# Sequence variants of a minibinder against a Priestia SMI1 / KNR4 family protein

The target was an SMI1 / KNR4 family protein from Priestia.

Target sequence: MITWETDEKEVSLETILDVEKAWDVLFPIYFMECVTKYHGGEPSADGFNVGKRECSFYQLLSFNQEKKDYILNVYHDLKCQLVDGIYPFGDDIADNHVCFDYRSNSQRPLIVFINHELAYENPESSIFFVAHSFEEFINGLYEEE

Starting binder sequence: MSKKYRVTLTKITVDNDNLAPEPELFEFEVELEDGENTVTVEVDGEEKELEFDVYSEGTEANVQVLNSEYEDEDFTTSIGAFAKLI

Predicted complex (target, then binder):
Amino acid sequence: MITWETDEKEVSLETILDVEKAWDVLFPIYFMECVTKYHGGEPSADGFNVGKRECSFYQLLSFNQEKKDYILNVYHDLKCQLVDGIYPFGDDIADNHVCFDYRSNSQRPLIVFINHELAYENPESSIFFVAHSFEEFINGLYEEE
Amino acid sequence: MSKKYRVTLTKITVDNDNLAPEPELFEFEVELEDGENTVTVEVDGEEKELEFDVYSEGTEANVQVLNSEYEDEDFTTSIGAFAKLI
Repeated sequence: MITWETDEKEVSLETILDVEKAWDVLFPIYFMECVTKYHGGEPSADGFNVGKRECSFYQLLSFNQEKKDYILNVYHDLKCQLVDGIYPFGDDIADNHVCFDYRSNSQRPLIVFINHELAYENPESSIFFVAHSFEEFINGLYEEE
Repeated sequence: MSKKYRVTLTKITVDNDNLAPEPELFEFEVELEDGENTVTVEVDGEEKELEFDVYSEGTEANVQVLNSEYEDEDFTTSIGAFAKLI
């Protein structure tokens, strides 16, 4: 069972829906329930794989518009390096991002990892599959040894 | 009991450290009940028996494909699914 630690105050559902409107996407319900309480938070287990590579999830992006890591600010800074239909929701410590990928399904996004250095050179070469859903991604996080 | 769903399969094929290609989508209609279901579907001209663990959420269902992954020498294929009530 994943638990979250955050210094952020809870946000309203309306705050989350404003981001949906700004991106013209539908967030997974499980994600909305999670970030209402735990945006900007770190999970209790943070390991995930990209293929055979072991990676570490750092935190959910913030839904507090006064923060530098506010989710719309992060997207604004990244969007020239992202393929259309890909939106960040979390990161690692090396400026890579875990993102929703809506290219194949506007209602059920995939979860992908965006390699920052590759995205700078060619956005299409930076996209790596992680999971079929946010719920699958979270449930797959493991403790690193 | 069983309900009729439109199921979308998402097929992802990757090599060890590579790019996610755009996924392949397959749609079909099937009756599913909550819990484990075995479903025979045609994927790429081949019949596959997939094991779905299903739980309903209103007009949709979360579907976990229990036998979701298979590998060949250079690639790993992963199959996901979701369902909408019809």

Nothing was measured in the lab: the structures and the effect of every replacement were computer predictions.

## 1. D17L

With D17L, the binder likely ranked alongside the starting design, which remained the baseline. The replacement swapped an acidic loop residue for a hydrophobic one. Neither version was placed reliably on the target, so there were no contacts to interpret.

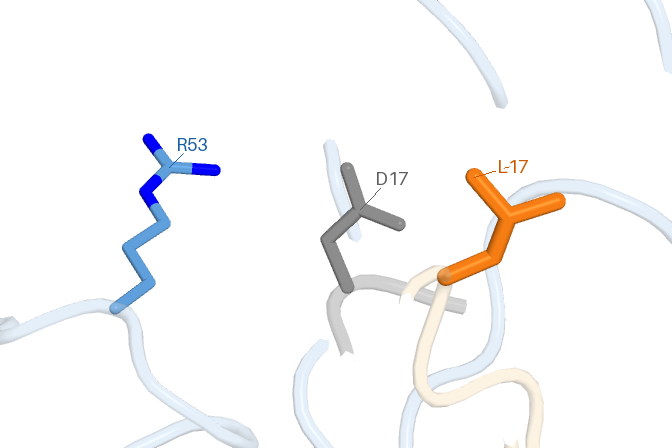
D17L near target Arg53, with the old side chain in gray, the new one in orange and the target in blue. Each close-up shows one of several predicted models, with close polar atoms joined by dashes; the text goes by what most predictions agree on, which may be fewer bonds.

## 2. I12V+A20E

With I12V+A20E, the binder's predicted hold on the target loosened. The pair trimmed a methyl group from strand 1 and added a negative charge to strand 2. The binding geometry stayed uncertain, and the loss could not be assigned to either replacement. The baseline was kept.

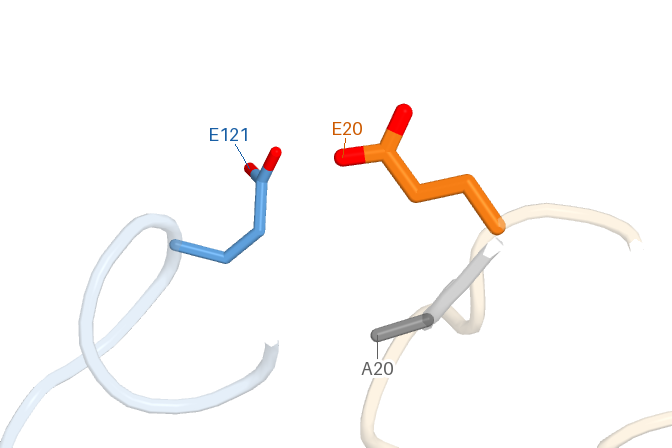
A20E near target Glu121, with the old binder laid onto the new pose.

## 3. G80H

Predicted binding under G80H was impaired, and the candidate was dropped. Histidine put a bulky ring on strand 6 where there had been no side chain. Crowding was a possible cause, but neither version had a dependable pose in which to check it.

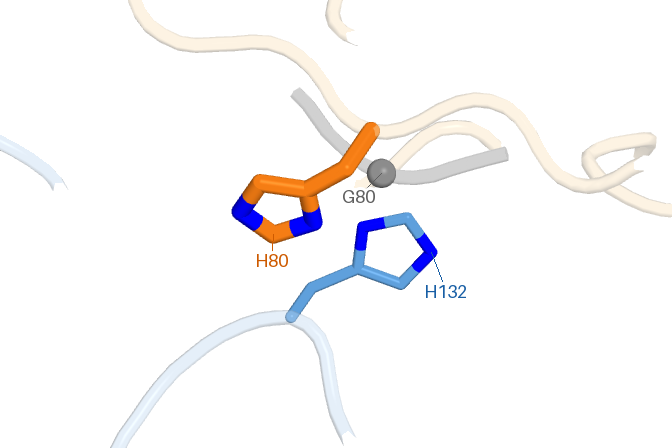
G80H shown with target His132.

## 4. I12R

Carrying I12R, the binder was probably weaker than the baseline, so Ile12 stayed. A compact hydrophobic side chain on strand 1 had become long and positively charged. The result hinted that this position preferred nonpolar chemistry, although the placement on the target remained unresolved.

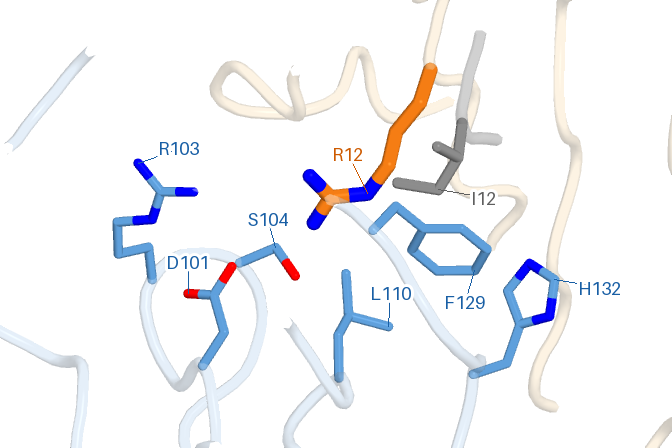
I12R among target Asp101, Arg103, Ser104, Leu110, Phe129 and His132.

## 5. I12V+P21F

Versus the baseline, I12V+P21F was predicted to bind better, and a well-defined pose appeared. Binder Val12 nestled against target Leu110, Phe129 and His132, a largely nonpolar patch suited to a small branched side chain.

Binder Phe21 made no consistent target contact. Proline lacks the backbone NH used in strand pairing, so removing it may have helped strand 2. Since I12V had also appeared in a losing candidate, P21F was a tempting explanation, but neither was tested alone. Both entered the new baseline.

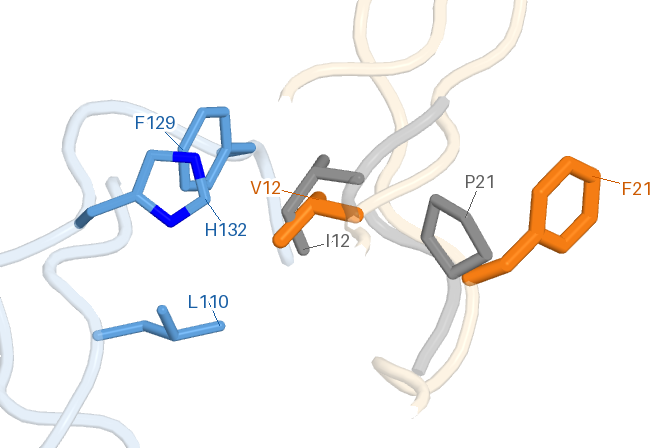
I12V+P21F with target Leu110, Phe129 and His132.

## 6. L19W

According to the structural model, L19W greatly increased binding, and it was carried forward. On strand 2, binder Leu19 had rested against target Ser125 and Phe128, whereas Trp19 lay against Gly51 and Phe128.

The pose also shifted. Binder Asn18 lost its packing with target Val50 and Gly51 and its hydrogen bond to the backbone of target Phe129, while binder Phe21 settled onto target Val112, Ile127 and Phe128. The gain may have owed as much to that hydrophobic burial as to the broad indole ring itself.

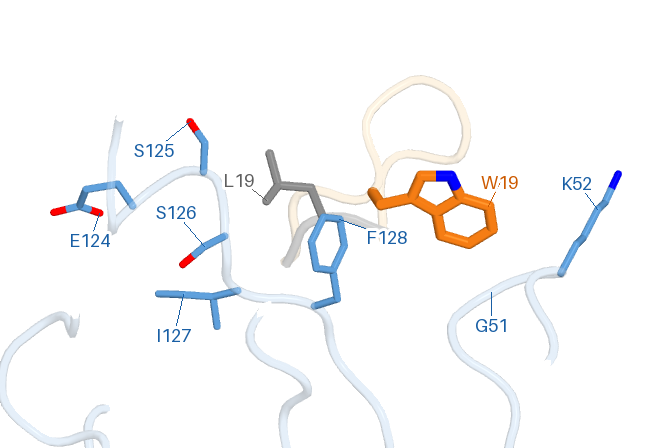
L19W with target Gly51, Lys52 and the stretch from Glu124 to Phe128.

## 7. G80L

With G80L, the binder likely ranked far below the baseline. The backbone of binder Gly80 had formed a hydrogen bond with target His132, and with leucine there the complex had no reliable arrangement. Glycine probably allowed a close approach that a bulky side chain obstructed, in keeping with G80H. Gly80 was retained.

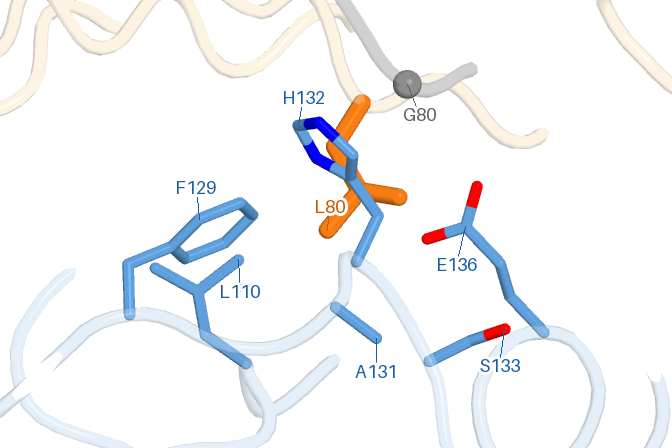
G80L laid onto the earlier design's pose, near target Leu110, Phe129, Ala131, His132, Ser133 and Glu136.

## 8. V12G

With V12G, the modelled hold on the target loosened sharply, and the baseline stood. Binder Val12 had been in contact with target Phe129 and His132, but the glycine variant could not be placed with confidence. Removing the side chain presumably left those rings uncovered, and it may also have destabilized strand 1, since glycine is a much poorer strand former than valine.

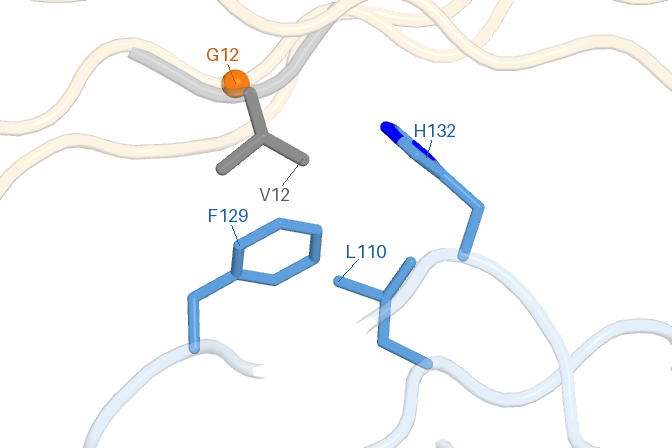
V12G superimposed on the earlier design's pose, with target Leu110, Phe129 and His132.

## 9. N62R+G80Y

Predicted binding under N62R+G80Y was severely impaired, and neither replacement was kept. Binder Asn62, on strand 5, had only grazed target Glu135, while binder Gly80 had supplied its backbone hydrogen bond to target His132. Arginine could in principle pair with that glutamate, but no trustworthy pose emerged. The earlier results at position 80 made tyrosine the likelier cause, without clearing Arg62.

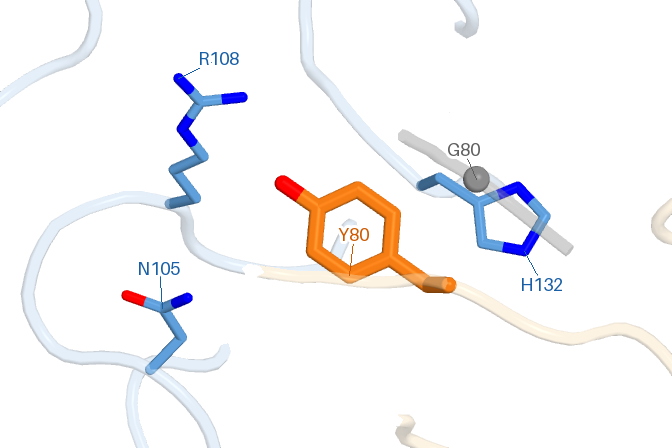
G80Y with target Asn105, Arg108 and His132.

## 10. F21E

Carrying F21E, the binder was probably much weaker than the baseline. Binder Phe21 had sat against target Val112, Ile127, Phe128 and Phe129, all hydrophobic strand residues. With glutamate, the pose became uncertain, plausibly because the aromatic packing was gone and burying a carboxylate on such a surface is costly. Phe21 stayed.

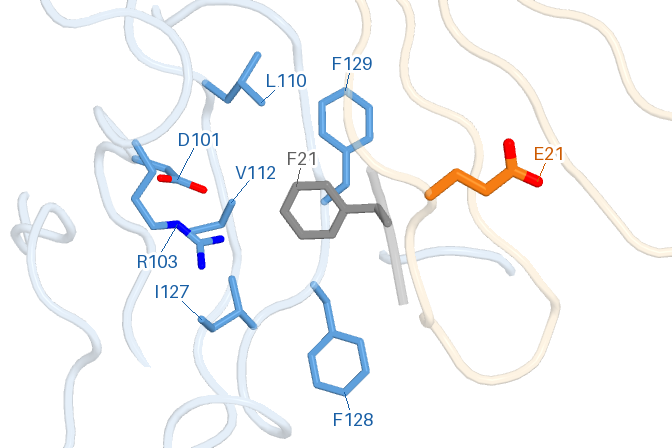
F21E laid onto the earlier design's pose, with target residues including Val112, Ile127, Phe128 and Phe129.

## 11. F82K

Versus the baseline, F82K was expected to bind far worse, and it was discarded. Binder Phe82, on strand 6, had leaned on target Arg108, whereas the lysine variant had no clear binding geometry. An aromatic ring is a good partner for arginine's flat, positive head, while lysine would be expected to repel it.

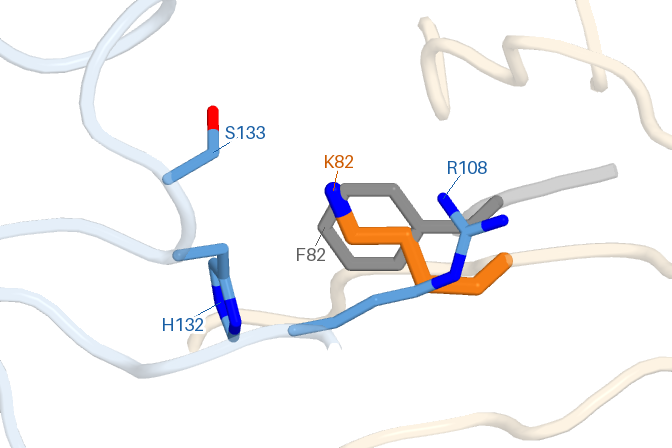
F82K with target Arg108, His132 and Ser133.

## 12. I79L

According to the structural model, I79L greatly decreased binding, so the baseline held. Binder Ile79 had made only glancing contact with target His132, yet its isomer left the pose unresolved. The contacts did not explain so large an effect from so conservative a replacement on strand 6.

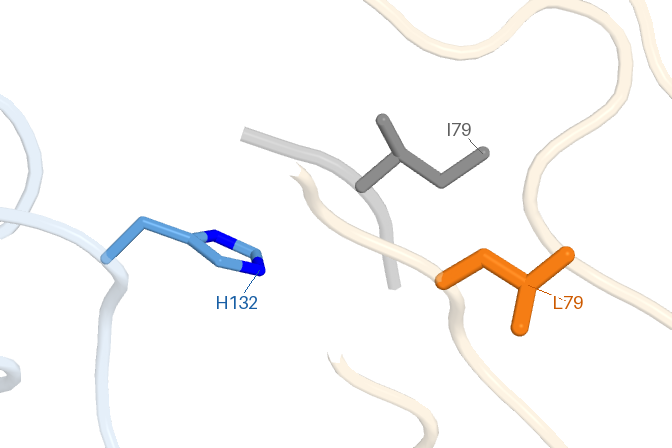
I79L beside target His132.

## 13. N62K+S78N+G80N+K84R

With N62K+S78N+G80N+K84R, the binder likely ranked far beneath the baseline, and the set was dropped. Binder Lys62 lost the faint contact with target Glu135. Binder Asn78 still hydrogen-bonded to target His132 and binder Asn80 pressed against it, but the backbone hydrogen bonds from both positions disappeared. Binder Arg84 preserved lysine's bond to target Gln107.

The binder also moved: its Thr10 slid from target His132 to Leu110, its Val12 left His132, its Phe21 left Val112, and its Asn18 regained Val50 and Gly51. A disturbed fit around His132 was a reasonable explanation, though no replacement was isolated.

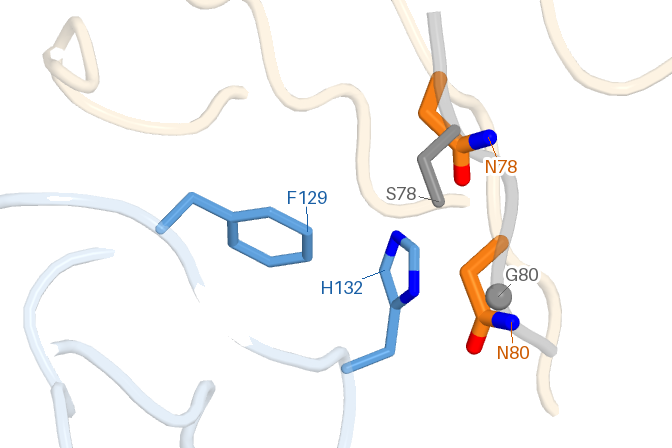
S78N+G80N with target Phe129 and His132.

## 14. F82V

With F82V, the computed hold on the target loosened greatly. Binder Val82 still touched target Arg108, but the salt bridge between that arginine and binder Glu60 was lost. The larger ring may have held Arg108 in position for the bridge, something a small hydrophobic group could not do. Phe82 remained in the baseline.

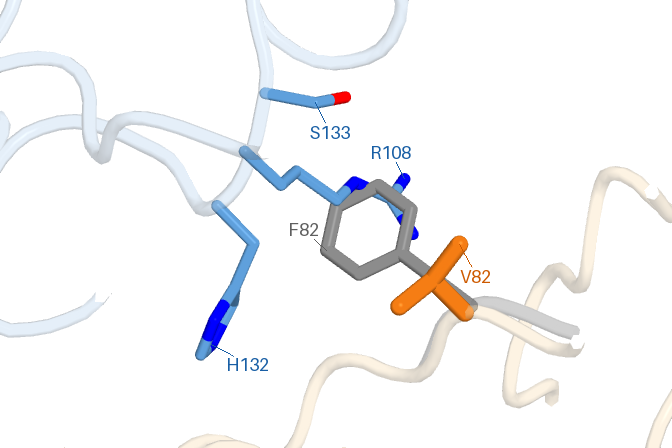
F82V near target Arg108, His132 and Ser133.

## 15. K84E

Predicted binding under K84E was improved, and this candidate became the baseline. Binder Lys84, on strand 6, had hydrogen-bonded to target Gln107, whereas Glu84 only brushed Gln107 and Arg108. A negative charge may have been more comfortable near the target's arginine, but no salt bridge from Glu84 appeared, and the direct contacts did not account for the gain.

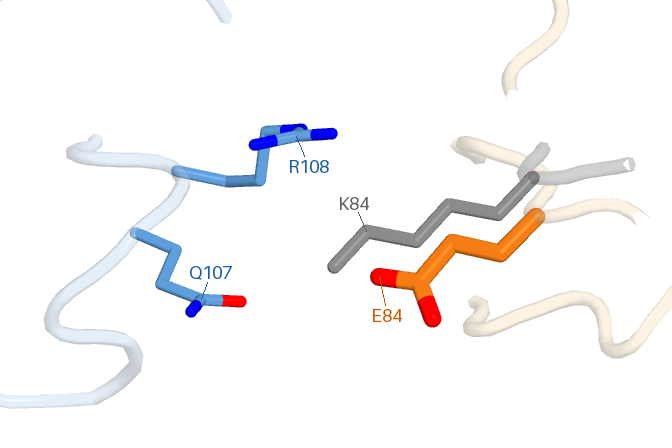
K84E with target Gln107 and Arg108.

## 16. N18T+W19G+I79F+E84K

Carrying N18T+W19G+I79F+E84K, the binder was probably stronger than the baseline, and all four replacements were adopted. Binder Thr18, in a loop, skimmed target Phe128 as asparagine had. Binder Trp19 had by then covered target Val50, Gly51, Lys52, Arg53 and Phe128, while Gly19 scarcely reached Ile127 and Phe128.

On the binder's strand 6, Phe79 gained a backbone hydrogen bond to target His132 as Ser78 lost its own, and Lys84 restored the bond to target Gln107. Binder Val12 picked up target Leu110, and binder Thr10 eased off His132. A better seating of strands 1 and 6 may have outweighed the lost tryptophan packing, but the credit belonged to the set as a whole.

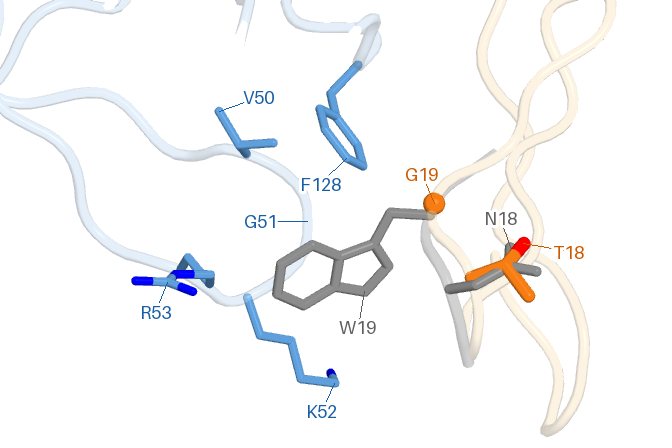
W19G+N18T with target Val50, Gly51, Lys52, Arg53 and Phe128.

## 17. P23L+E71P

Versus the baseline, P23L+E71P was predicted to bind about equally well, and it was not adopted. On strand 2, binder Pro23 had contacted target Ser104 and Leu110, while Leu23 reached only Ser104. Proline at binder loop position 71 removed a salt bridge to target Lys52.

In exchange, binder Asn16 and Asp17 formed backbone-to-backbone hydrogen bonds with that lysine, and Asp17 took over the salt bridge. These gains may have offset the losses, which included binder Val12's contact with target Leu110 and the backbone bonds from binder Phe79 and Gly80 to target His132.

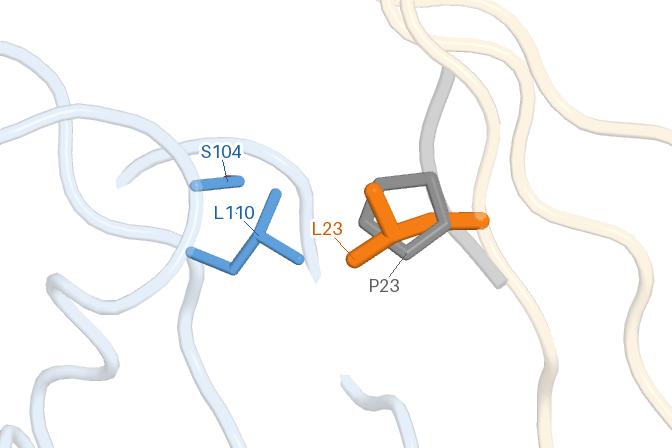
P23L with target Ser104 and Leu110.

## 18. T10E+L25E+Y70D+G80N

According to the structural model, T10E+L25E+Y70D+G80N decreased binding, leaving the baseline in place. Binder Glu10 and Glu25 turned marginal contacts into hydrogen bonds with target His132 and Asn105, respectively. Binder loop position 70 had no lasting target contact before or after.

Binder Asn80 lay against target His132 in place of glycine's backbone bond, and binder Phe79 lost its backbone bond too. The salt bridges from binder Glu60 and Glu71 to target Arg108 and Lys52 also vanished. The new hydrogen bonds apparently did not compensate. G80N fitted the earlier pattern but could not be blamed alone.

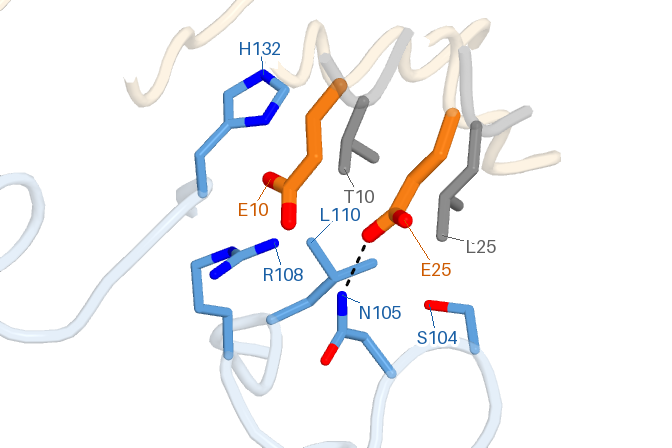
T10E+L25E with target Ser104, Asn105, Arg108, Leu110 and His132.

## The final design and what the target favored

The best design overall was candidate 16, predicted to bind far better than the start and modelled with a confident interface. Its net replacements were I12V+N18T+L19G+P21F+I79F.

Final binder sequence: MSKKYRVTLTKVTVDNDTGAFEPELFEFEVELEDGENTVTVEVDGEEKELEFDVYSEGTEANVQVLNSEYEDEDFTTSFGAFAKLI

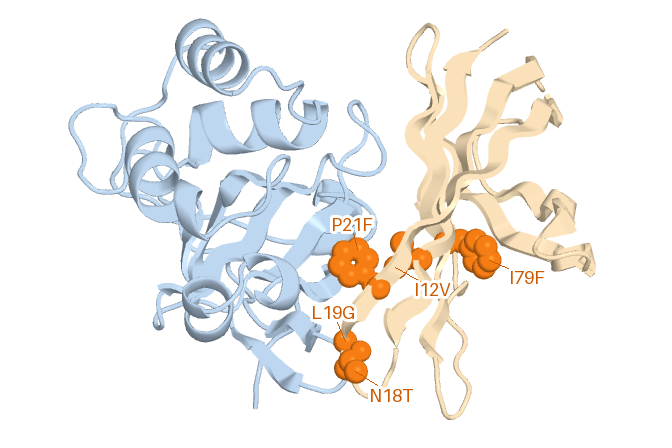
The final complex, with the target in pale blue, the binder in pale orange and side chains that differ from the start as orange spheres.

The predictions favored hydrophobic coverage of the target's strands. That meant a compact nonpolar residue at binder position 12, against target Leu110, Phe129 and His132, and phenylalanine at position 21, against target Val112 and Ile127 through Phe129. Binder Val14 and Pro23 extended the packing over target Phe129, Ser104 and Leu110.

They also favored a close approach of strand 6 to target His132, with hydrogen bonds from binder Ser78 and the backbones of Phe79 and Gly80. Target Arg108 was best served by an aromatic ring at binder position 82 together with a salt bridge from binder Glu60.

The preferences elsewhere were less firm. Improved designs carried tryptophan or glycine at binder position 19, and either glutamate or a lysine bonded to target Gln107 at position 84. Target Lys52 accepted an acidic partner from binder position 71 or 17.

The predictions argued against replacing binder Gly80, since every candidate that did so fared worse. They also disfavored arginine or glycine at position 12, glutamate at 21, leucine at 79, and lysine or valine at 82.